The target is an Ada DNA repair metal-binding domain-containing protein from Alphaproteobacteria.

Target sequence: MLPEADELYASLALRDGRFDGLAFVCVATTGIFCKMTCPARTPLRRNAAFRTTAAECRAAGFRACKRCRPV

Starting antibody Fv, numbered sequentially along each chain: VH: EVQLVESGGGLVQPGGSLRLSCVASGLTFDSGMMSWVRQAPGKGLEWVSAITADGSFIYYSDSVKGRFTISRDSSMNTLYLQMDSLRVEDTAVYFCARNAFDDDDGYSDSEYLIAYWGQGTLVTVSS VL: QSVVTQPPSVSAAPGQKVTISCSGGSFNSDRYYVSWYQQLPGTAPKLLIYDNNKRPSGIPDRFSGSKSGTSATLDITGLQTGDEADYYCGTDDENIPGIVFGGGTKLTVL

Backbone model:
């Protein structure tokens, strides 16, 4: 079970790797999903949602990040 | 070639309504966020509204919130802006905008970048 | 609402260099990218620079951007009369759910 989105966002912002492979960030504005350790700029909190698998992100209409290549 | 073609502008009295349309071609419509940006005559650019590719998030500037409604129709590759309770200060050229690049032109993870612009449609609100 | 400031106008002769500045309180964070847009007279804007300093396909390298401290700049070298236009910077903002534009800078090539 994933923690609340605020904790996931804090981990993403730090790039601390705690949830790498366990969660993915889906950025509503760009339509891109990324690894929690993606080197790209941290999205604004209000535009970030989190899902547990790449398959869930794709089912929600997000495409894979070309920088971190989560799949 | 990406093309965004706006229509539906015109002259309307204060308190009236207009619906703008923007037909997109040359891009994958469902793969990116779409926006409206306006420019009053002789003035600068002002962001108005945006809608994500799947419609799950919708954003409005404070100046139009409660009066304007953005929507998209994937079957028609069309973005809409329903403008109600129009005011004189809404007079502007309204540009359709696409926030994400098509893959060939560039790549950005910036959330509010405007990669492509339409040519605009003029809305005049005058009593 | 965040304020993004640009000089209202700049001018220079053909062949010269100009620098157009863009500043705001949020610019000192790596989180906030700056983009630049060119609007030729009577036309729609087009993207010149994204992610502070990147050029989309088709934009010549005499257009360049940078961001440092609380400001960003657009540099245009080898000025041509066809560069006469309005130039806008745009950025993300923590408190605005959309792009925030600067007020625009009119470039005159004399």
């Amino acid at each position: 079970m994933l923690p609340e989105a605020d904790e996931l966002y804090a981990s993403l912002a730090l790039r601390d790797g705690r949830f790498d492979g366990l969660a993915f960030v889906c950025v509503a504005t760009t339509g891109i999903f990324c690894k929690m350790t993606c080197p790209a700029r941290t999205p604004l909190r209000r535009n970030a949602a989190f899902r547990t698998t790449a398959a869930e992100c794709r089912a929600a209409g997000f495409r894979a990040c070309k920088r971190c290549r989560p799949v | 070639e990406v093309q965004l073609v706006e229509s539906g502008g015109g002259l309307v009295q204060p308190g009236g309504s207009l619906r703008l349309s923007c037909v997109a071609s040359g891009l994958t419509f469902d793969s990116g966020m779409m926006s409206w940006v306006r420019q009053a005559p002789g003035k600068g650019l002002e962001w108005v509204s945006a809608i994500t590719a799947d419609g799950s998030f919708i954003y409005y500037s404070d100046s139009v919130k409660g009066r304007f409604t953005i929507s998209r129709d994937s079957s028609m590759n069309t973005l809409y802006l329903q403008m109600d309770s129009l005011r004189v200060e809404d007079t502007a050229v309204y540009f359709c905008a696409r926030n994400a690049f098509d893959d060939d032109d560039g790549y950005s993870d910036s959330e509010y970048l405007i990669a492509y612009w339409g040519q605009g449609t003029l809305v005049t609100v005058s009593s | 609402q965040s304020v993004v400031t640009q000089p209202p106008s700049v001018s220079a002769a053909p062949g010269q260099k100009v620098t157009i500045s863009c500043s705001g309180g949020s610019f000192n964070s790596d989180r906030y990218y700056v983009s630049w847009y060119q609007q030729l007279p009577g036309t729609a804007p087009k993207l010149l620079i994204y992610d502070n300093n990147k050029r989309p396909s088709g934009i010549p390298d005499r257009f360049s951007g940078s961001k440092s401290g609380t400001s960003a700049t657009l540099d245009i070298t080898g000025l041509q009369t066809g560069d006469e236009a309005d130039y806008y910077c745009g950025t993300d903002d923590e408190n605005i759910p959309g792009i925030v534009f600067g007020g625009g800078t009119k470039l005159t090539v004399l």

Nothing here is measured: all structures and outcomes come from a structure prediction model.

The first mutant changes heavy-chain T to V at position 52, in CDR-H2. The starting design has no reliable pose, so no contacts can be assigned to T52. The replacement is computed to be favorable, and this mutant becomes the incumbent, the design that new mutants are built on and compared with. V52 rests against target A28. Exchanging a hydroxyl for a methyl keeps the shape and probably suits this small nonpolar neighbor.

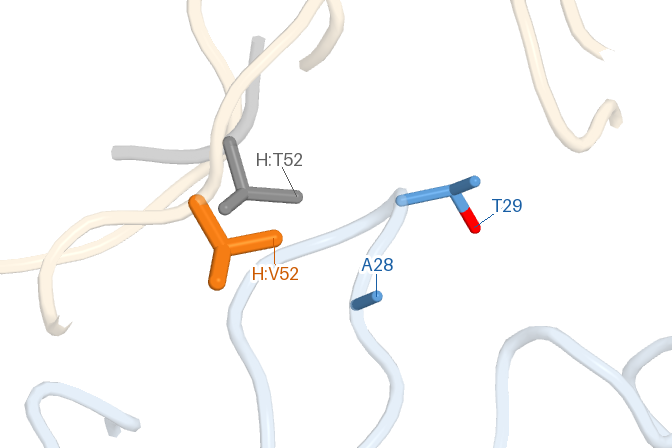
Heavy-chain T to V at position 52 near target A28 and T29, with the old side chain gray, the new one orange and target residues blue. In every panel, a dashed line is a polar contact in that particular model; the discussion ignores those that don't recur across predictions.

In CDR-H3, heavy-chain D goes to Y at position 103. The aspartate lies against target K66 and forms a salt bridge with it. The modelled interaction is essentially unchanged, and the incumbent stays. Y103 only grazes target R63, which suggests that the K66 bridge contributes little.

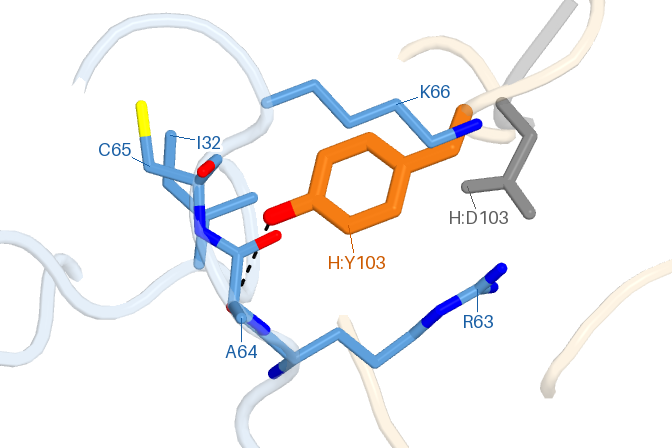
Heavy-chain D to Y at position 103, with target R63 and K66.

Heavy-chain S to V at position 31 alters a CDR-H1 residue in light contact with target G31, G61 and R63. This mutant is expected to be a weaker binder and is dropped. It has no dependable pose to inspect, but a nonpolar side chain that branches close to the backbone may fit poorly beside these target loops.

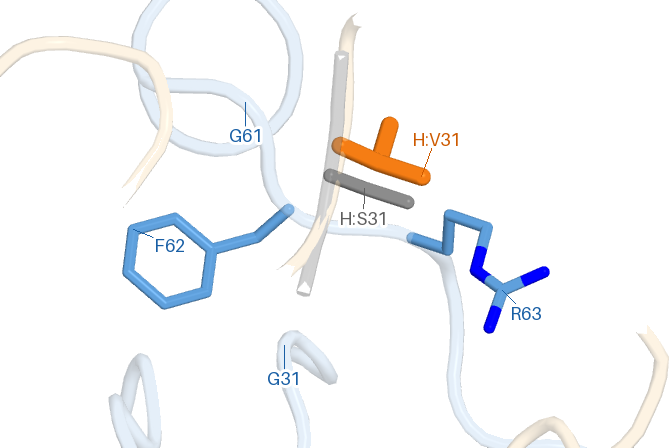
Heavy-chain S to V at position 31, with target G31, G61 and R63.

Two heavy-chain replacements come together in CDR-H3: N to L at position 99 and Y to D at position 112. N99 brushes target T29, while Y112 packs against T29 and hydrogen-bonds to target R46 and N47. The mutant is far inferior by the score and is discarded. The model cannot place it with confidence. Losing the tyrosine's ring and reach is a plausible cause, though L99 may share the blame.

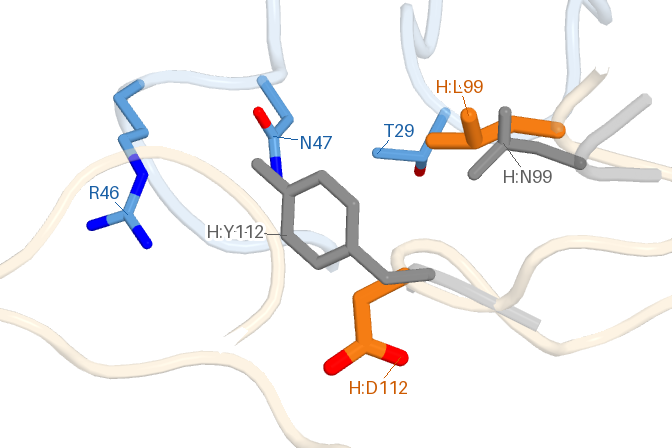
Heavy-chain N to L at position 99 and Y to D at position 112, with target T29, R46 and N47.

The next mutant pairs heavy-chain M to R at position 33 with light-chain R to N at position 31, each in its chain's first CDR. M33 covers target A28 and T29. R31 lies along target L44 and hydrogen-bonds to the backbone of T42, close to the like charge of R41. The modelled interaction gets much weaker, so neither is kept. No clear pose emerges. An arginine may be hard to bury against A28, but the two effects cannot be separated.

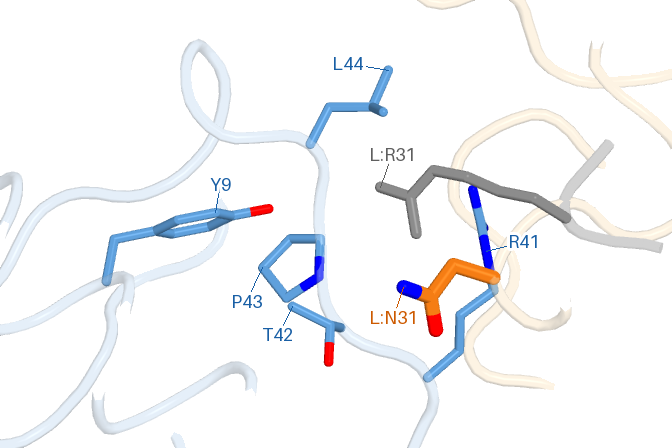
Light-chain R to N at position 31, with target R41, T42 and L44.

Light-chain P to R at position 97 affects a CDR-L3 residue that just reaches target R46. By the score it is about level with the incumbent, which remains. R97 is equally peripheral, but the pose shifts: heavy-chain M33 and F57 leave target A28, while heavy-chain V52 meets T29 and F57 meets R46. These gains and losses appear to cancel.

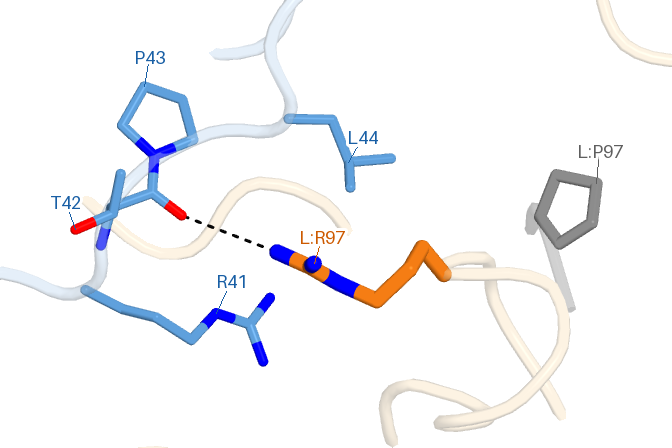
Light-chain P to R at position 97 near target R41 to L44, with the old binder laid onto the new pose.

Heavy-chain Y to R at position 59 (CDR-H2) is combined with heavy-chain D to N at position 109 (CDR-H3). Y59 hydrogen-bonds to target N47 and the backbone of R46. D109 packs against target R41, makes a backbone hydrogen bond to it, and forms a salt bridge with R67. The pair is computed to be very unfavorable and is set aside. The pose becomes uncertain. Both replacements make the binder more positive opposite an arginine-rich surface, a likely liability.

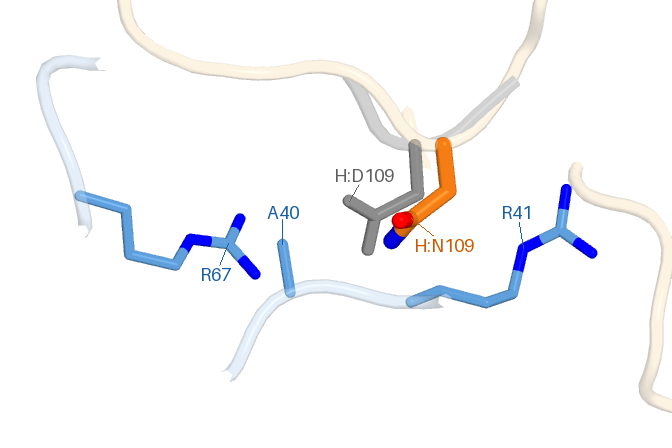
Heavy-chain D to N at position 109, with target A40, R41 and R67.

In CDR-L3, light-chain D goes to G at position 92, where the aspartate forms a salt bridge with target R41. This mutant is expected to be a much stronger binder and takes over as the incumbent. G92 has no lasting target contact. Elsewhere, heavy-chain S31 and G32 engage target G61 and heavy-chain Y59 settles onto A28, while other contacts with target T30, R41 and K66 lapse. Glycine may give the loop room or flexibility that lets the antibody seat better, outweighing the lost bridge.

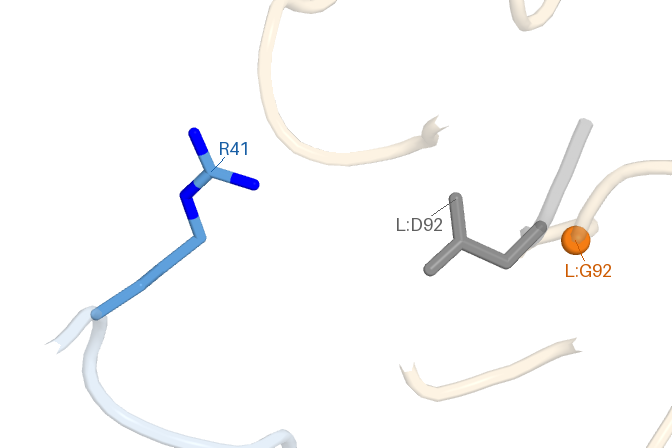
Light-chain D to G at position 92, with target R41.

Heavy-chain Y to H at position 59 accompanies light-chain E to R at position 94. Y59 now rests on target A28 as well as bonding to R46 and N47, and E94, in CDR-L3, makes a backbone hydrogen bond to R46. The modelled interaction weakens sharply, and the incumbent stands. H59 only skims R46, R94 finds no steady partner, and heavy-chain D54 loses its salt bridge with target R51. Histidine may be too short, and the new arginine may be repelled by R46.

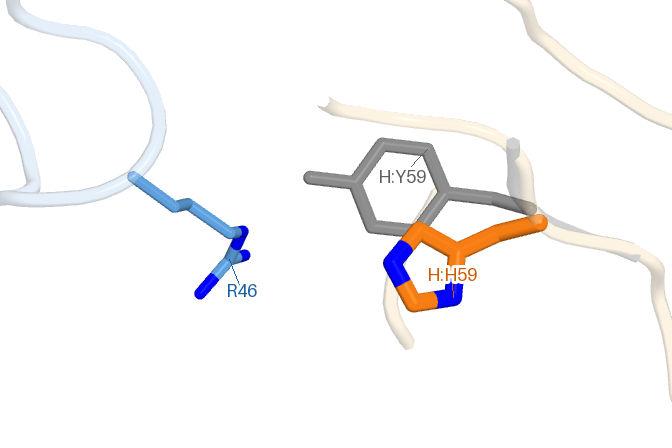
Heavy-chain Y to H at position 59 near target R46, with the old binder laid onto the new pose.

Heavy-chain Y to M at position 112 is tested alone. In the incumbent, this tyrosine packs against target T29 and hydrogen-bonds to R46. The mutant is inferior by the score and is not retained. M112 still covers T29 but loses the hydrogen bond, and new bonds from heavy-chain E111 to target T29 and L44 do not make up the difference. Nonpolar bulk alone seems insufficient here.

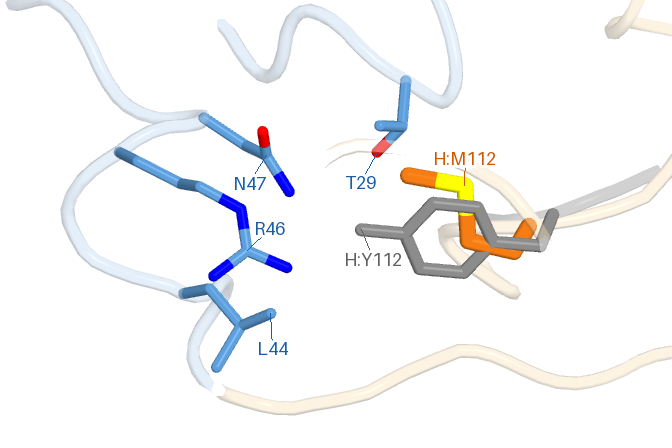
Heavy-chain Y to M at position 112, with target T29, R46 and N47.

Another heavy-chain mutant carries S to N at position 31 and Y to S at position 112. S31 sits against target G61, and Y112 spans T29 and R46. Together they are computed to be unfavorable, leaving the incumbent in place. N31 keeps the G61 contact, but S112 has no stable contact and the pose moves, taking heavy-chain Y59 off target A28. The shortened side chain at 112 is the likelier cause, given the methionine result.

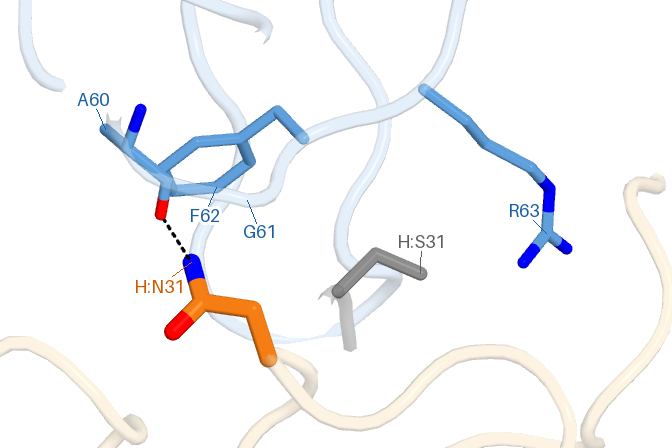
Heavy-chain S to N at position 31, with target A60, G61, F62 and R63.

Heavy-chain M to I at position 33 comes with light-chain G to D at position 92, which restores the starting residue. M33 lies over target A28 and T29, whereas G92 makes no regular contact. A much weaker binder is expected, and the mutant is rejected. No trustworthy pose results. Undoing the glycine could account for this by itself, so little can be concluded about isoleucine.

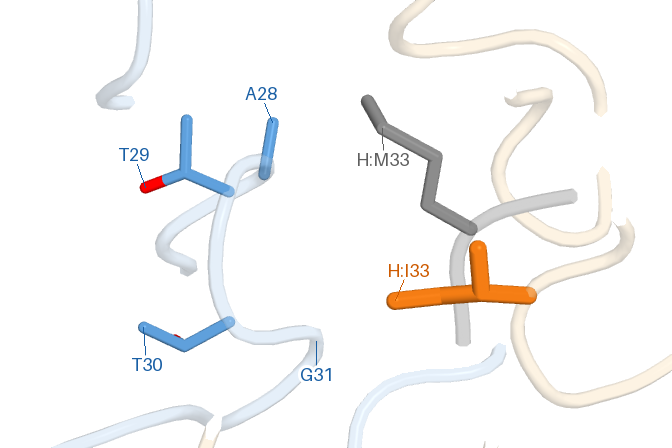
Heavy-chain M to I at position 33, with target A28, T29 and T30.

Heavy-chain S to A at position 56 removes the hydroxyl from a CDR-H2 residue in marginal contact with target R51. The replacement is computed to be strongly unfavorable and is not kept. A56 loses that contact, heavy-chain D54 lets go of target R51 and A60, and heavy-chain E111 loses a hydrogen bond to T29. The serine's own contact does not explain so large an effect; it may hold the loop in a shape that positions D54.

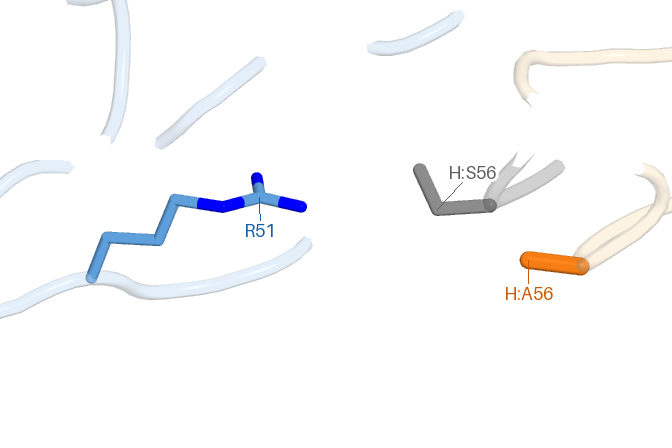
Heavy-chain S to A at position 56, with target R51.

In CDR-H1, heavy-chain D to S at position 30 joins heavy-chain S to Y at position 31. D30 grazes target G61, and S31 packs against it. The mutant is expected to bind about as well as the incumbent and does not displace it. Both new residues keep the old contacts. Since tyrosine fits in this context, the earlier result with valine more likely reflects branching or lack of a polar group than size.

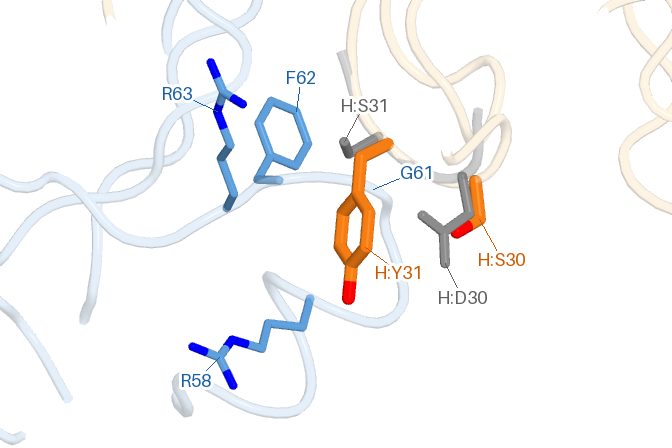
Heavy-chain D to S at position 30 and S to Y at position 31, with target G61, F62 and R63.

In CDR-L1, the light-chain replacements are Y to L at position 32 and Y to E at position 33. Y32 makes slight contact with target L44, while Y33 lies against target R41 and hydrogen-bonds to it. The modelled interaction gets much stronger, making this the incumbent. L32 packs against L44, and E33 keeps the R41 packing while forming a salt bridge. Light-chain R31 leaves target R41 and L44 and bonds to Y9, and heavy-chain S31 and D102 gain polar contacts with target R63. Matching leucine to leucine and acid to arginine probably helps, though neither replacement is tested alone.

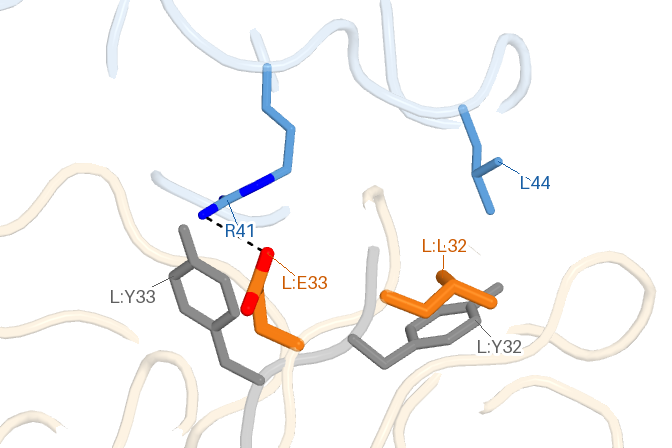
Light-chain Y to L at position 32 and Y to E at position 33, with target R41 and L44.

Heavy-chain S to H at position 110, in CDR-H3, is paired with light-chain G to D at position 92. S110 is at the fringe of target T30, and G92 has no persistent contact. By the score this mutant is greatly inferior, and the incumbent holds. H110 nestles among target V27, I32, A40, R41 and P43, while D92 engages L44, R46 and N47. However, heavy-chain E111 comes off target T29 and heavy-chain Y112 loses a hydrogen bond to N47. The new contacts may displace more useful ones, and the returning aspartate alone could explain the decline.

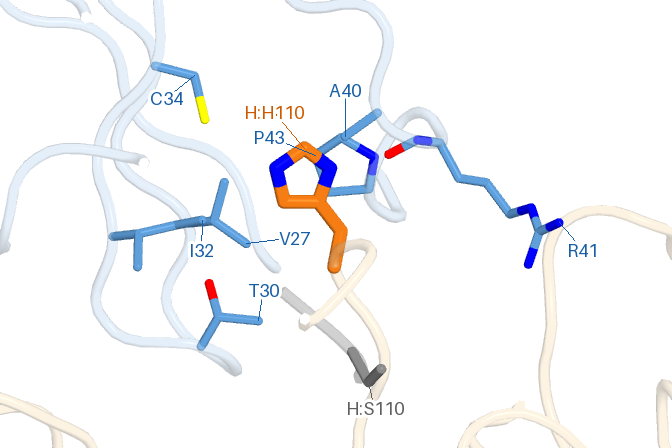
Heavy-chain S to H at position 110 near target V27, I32, A40, R41 and P43, with the old binder laid onto the new pose.

The best design overall carries heavy-chain T to V at position 52 and three light-chain replacements: Y to L at position 32, Y to E at position 33 and D to G at position 92. It is expected to be a much stronger binder than the start, and its interface is predicted with confidence.

Final sequence: VH: EVQLVESGGGLVQPGGSLRLSCVASGLTFDSGMMSWVRQAPGKGLEWVSAIVADGSFIYYSDSVKGRFTISRDSSMNTLYLQMDSLRVEDTAVYFCARNAFDDDDGYSDSEYLIAYWGQGTLVTVSS VL: QSVVTQPPSVSAAPGQKVTISCSGGSFNSDRLEVSWYQQLPGTAPKLLIYDNNKRPSGIPDRFSGSKSGTSATLDITGLQTGDEADYYCGTGDENIPGIVFGGGTKLTVL

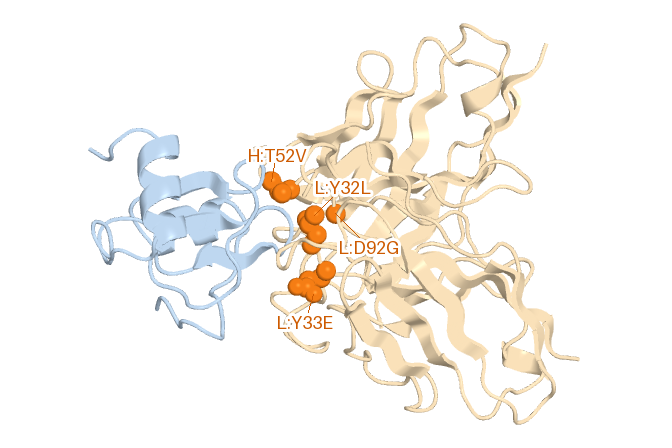
The whole final complex, with the target pale blue, the binder pale orange and side chains that differ from the start as orange spheres.

Against this target, the predictions favor nonpolar and aromatic cover over A28 and T29, supplied by heavy-chain M33, V52, F57, Y59 and Y112. At heavy-chain 59 and 112 they favor tyrosine, which both packs and reaches target R46 or N47 with hydrogen bonds. Light-chain L32 provides a nonpolar partner for target L44, and the CDR-L3 backbone holds R46.

Around this core, the favored design meets the target's arginines with acids: light-chain E33 and D51 at R41, heavy-chain D54 at R51, heavy-chain D102 and D103 at R63, and heavy-chain D109 at R67. Not every salt bridge pays, however. The predictions prefer glycine to aspartate at light-chain 92, and they favor serine over alanine at heavy-chain 56, although neither preferred residue makes much contact.

The predictions argue against valine at heavy-chain 31, against replacing the two heavy-chain tyrosines, and against extra contacts that come at the expense of those with target T29. They also suggest caution with added positive charge within the interface, though that evidence comes only from paired replacements.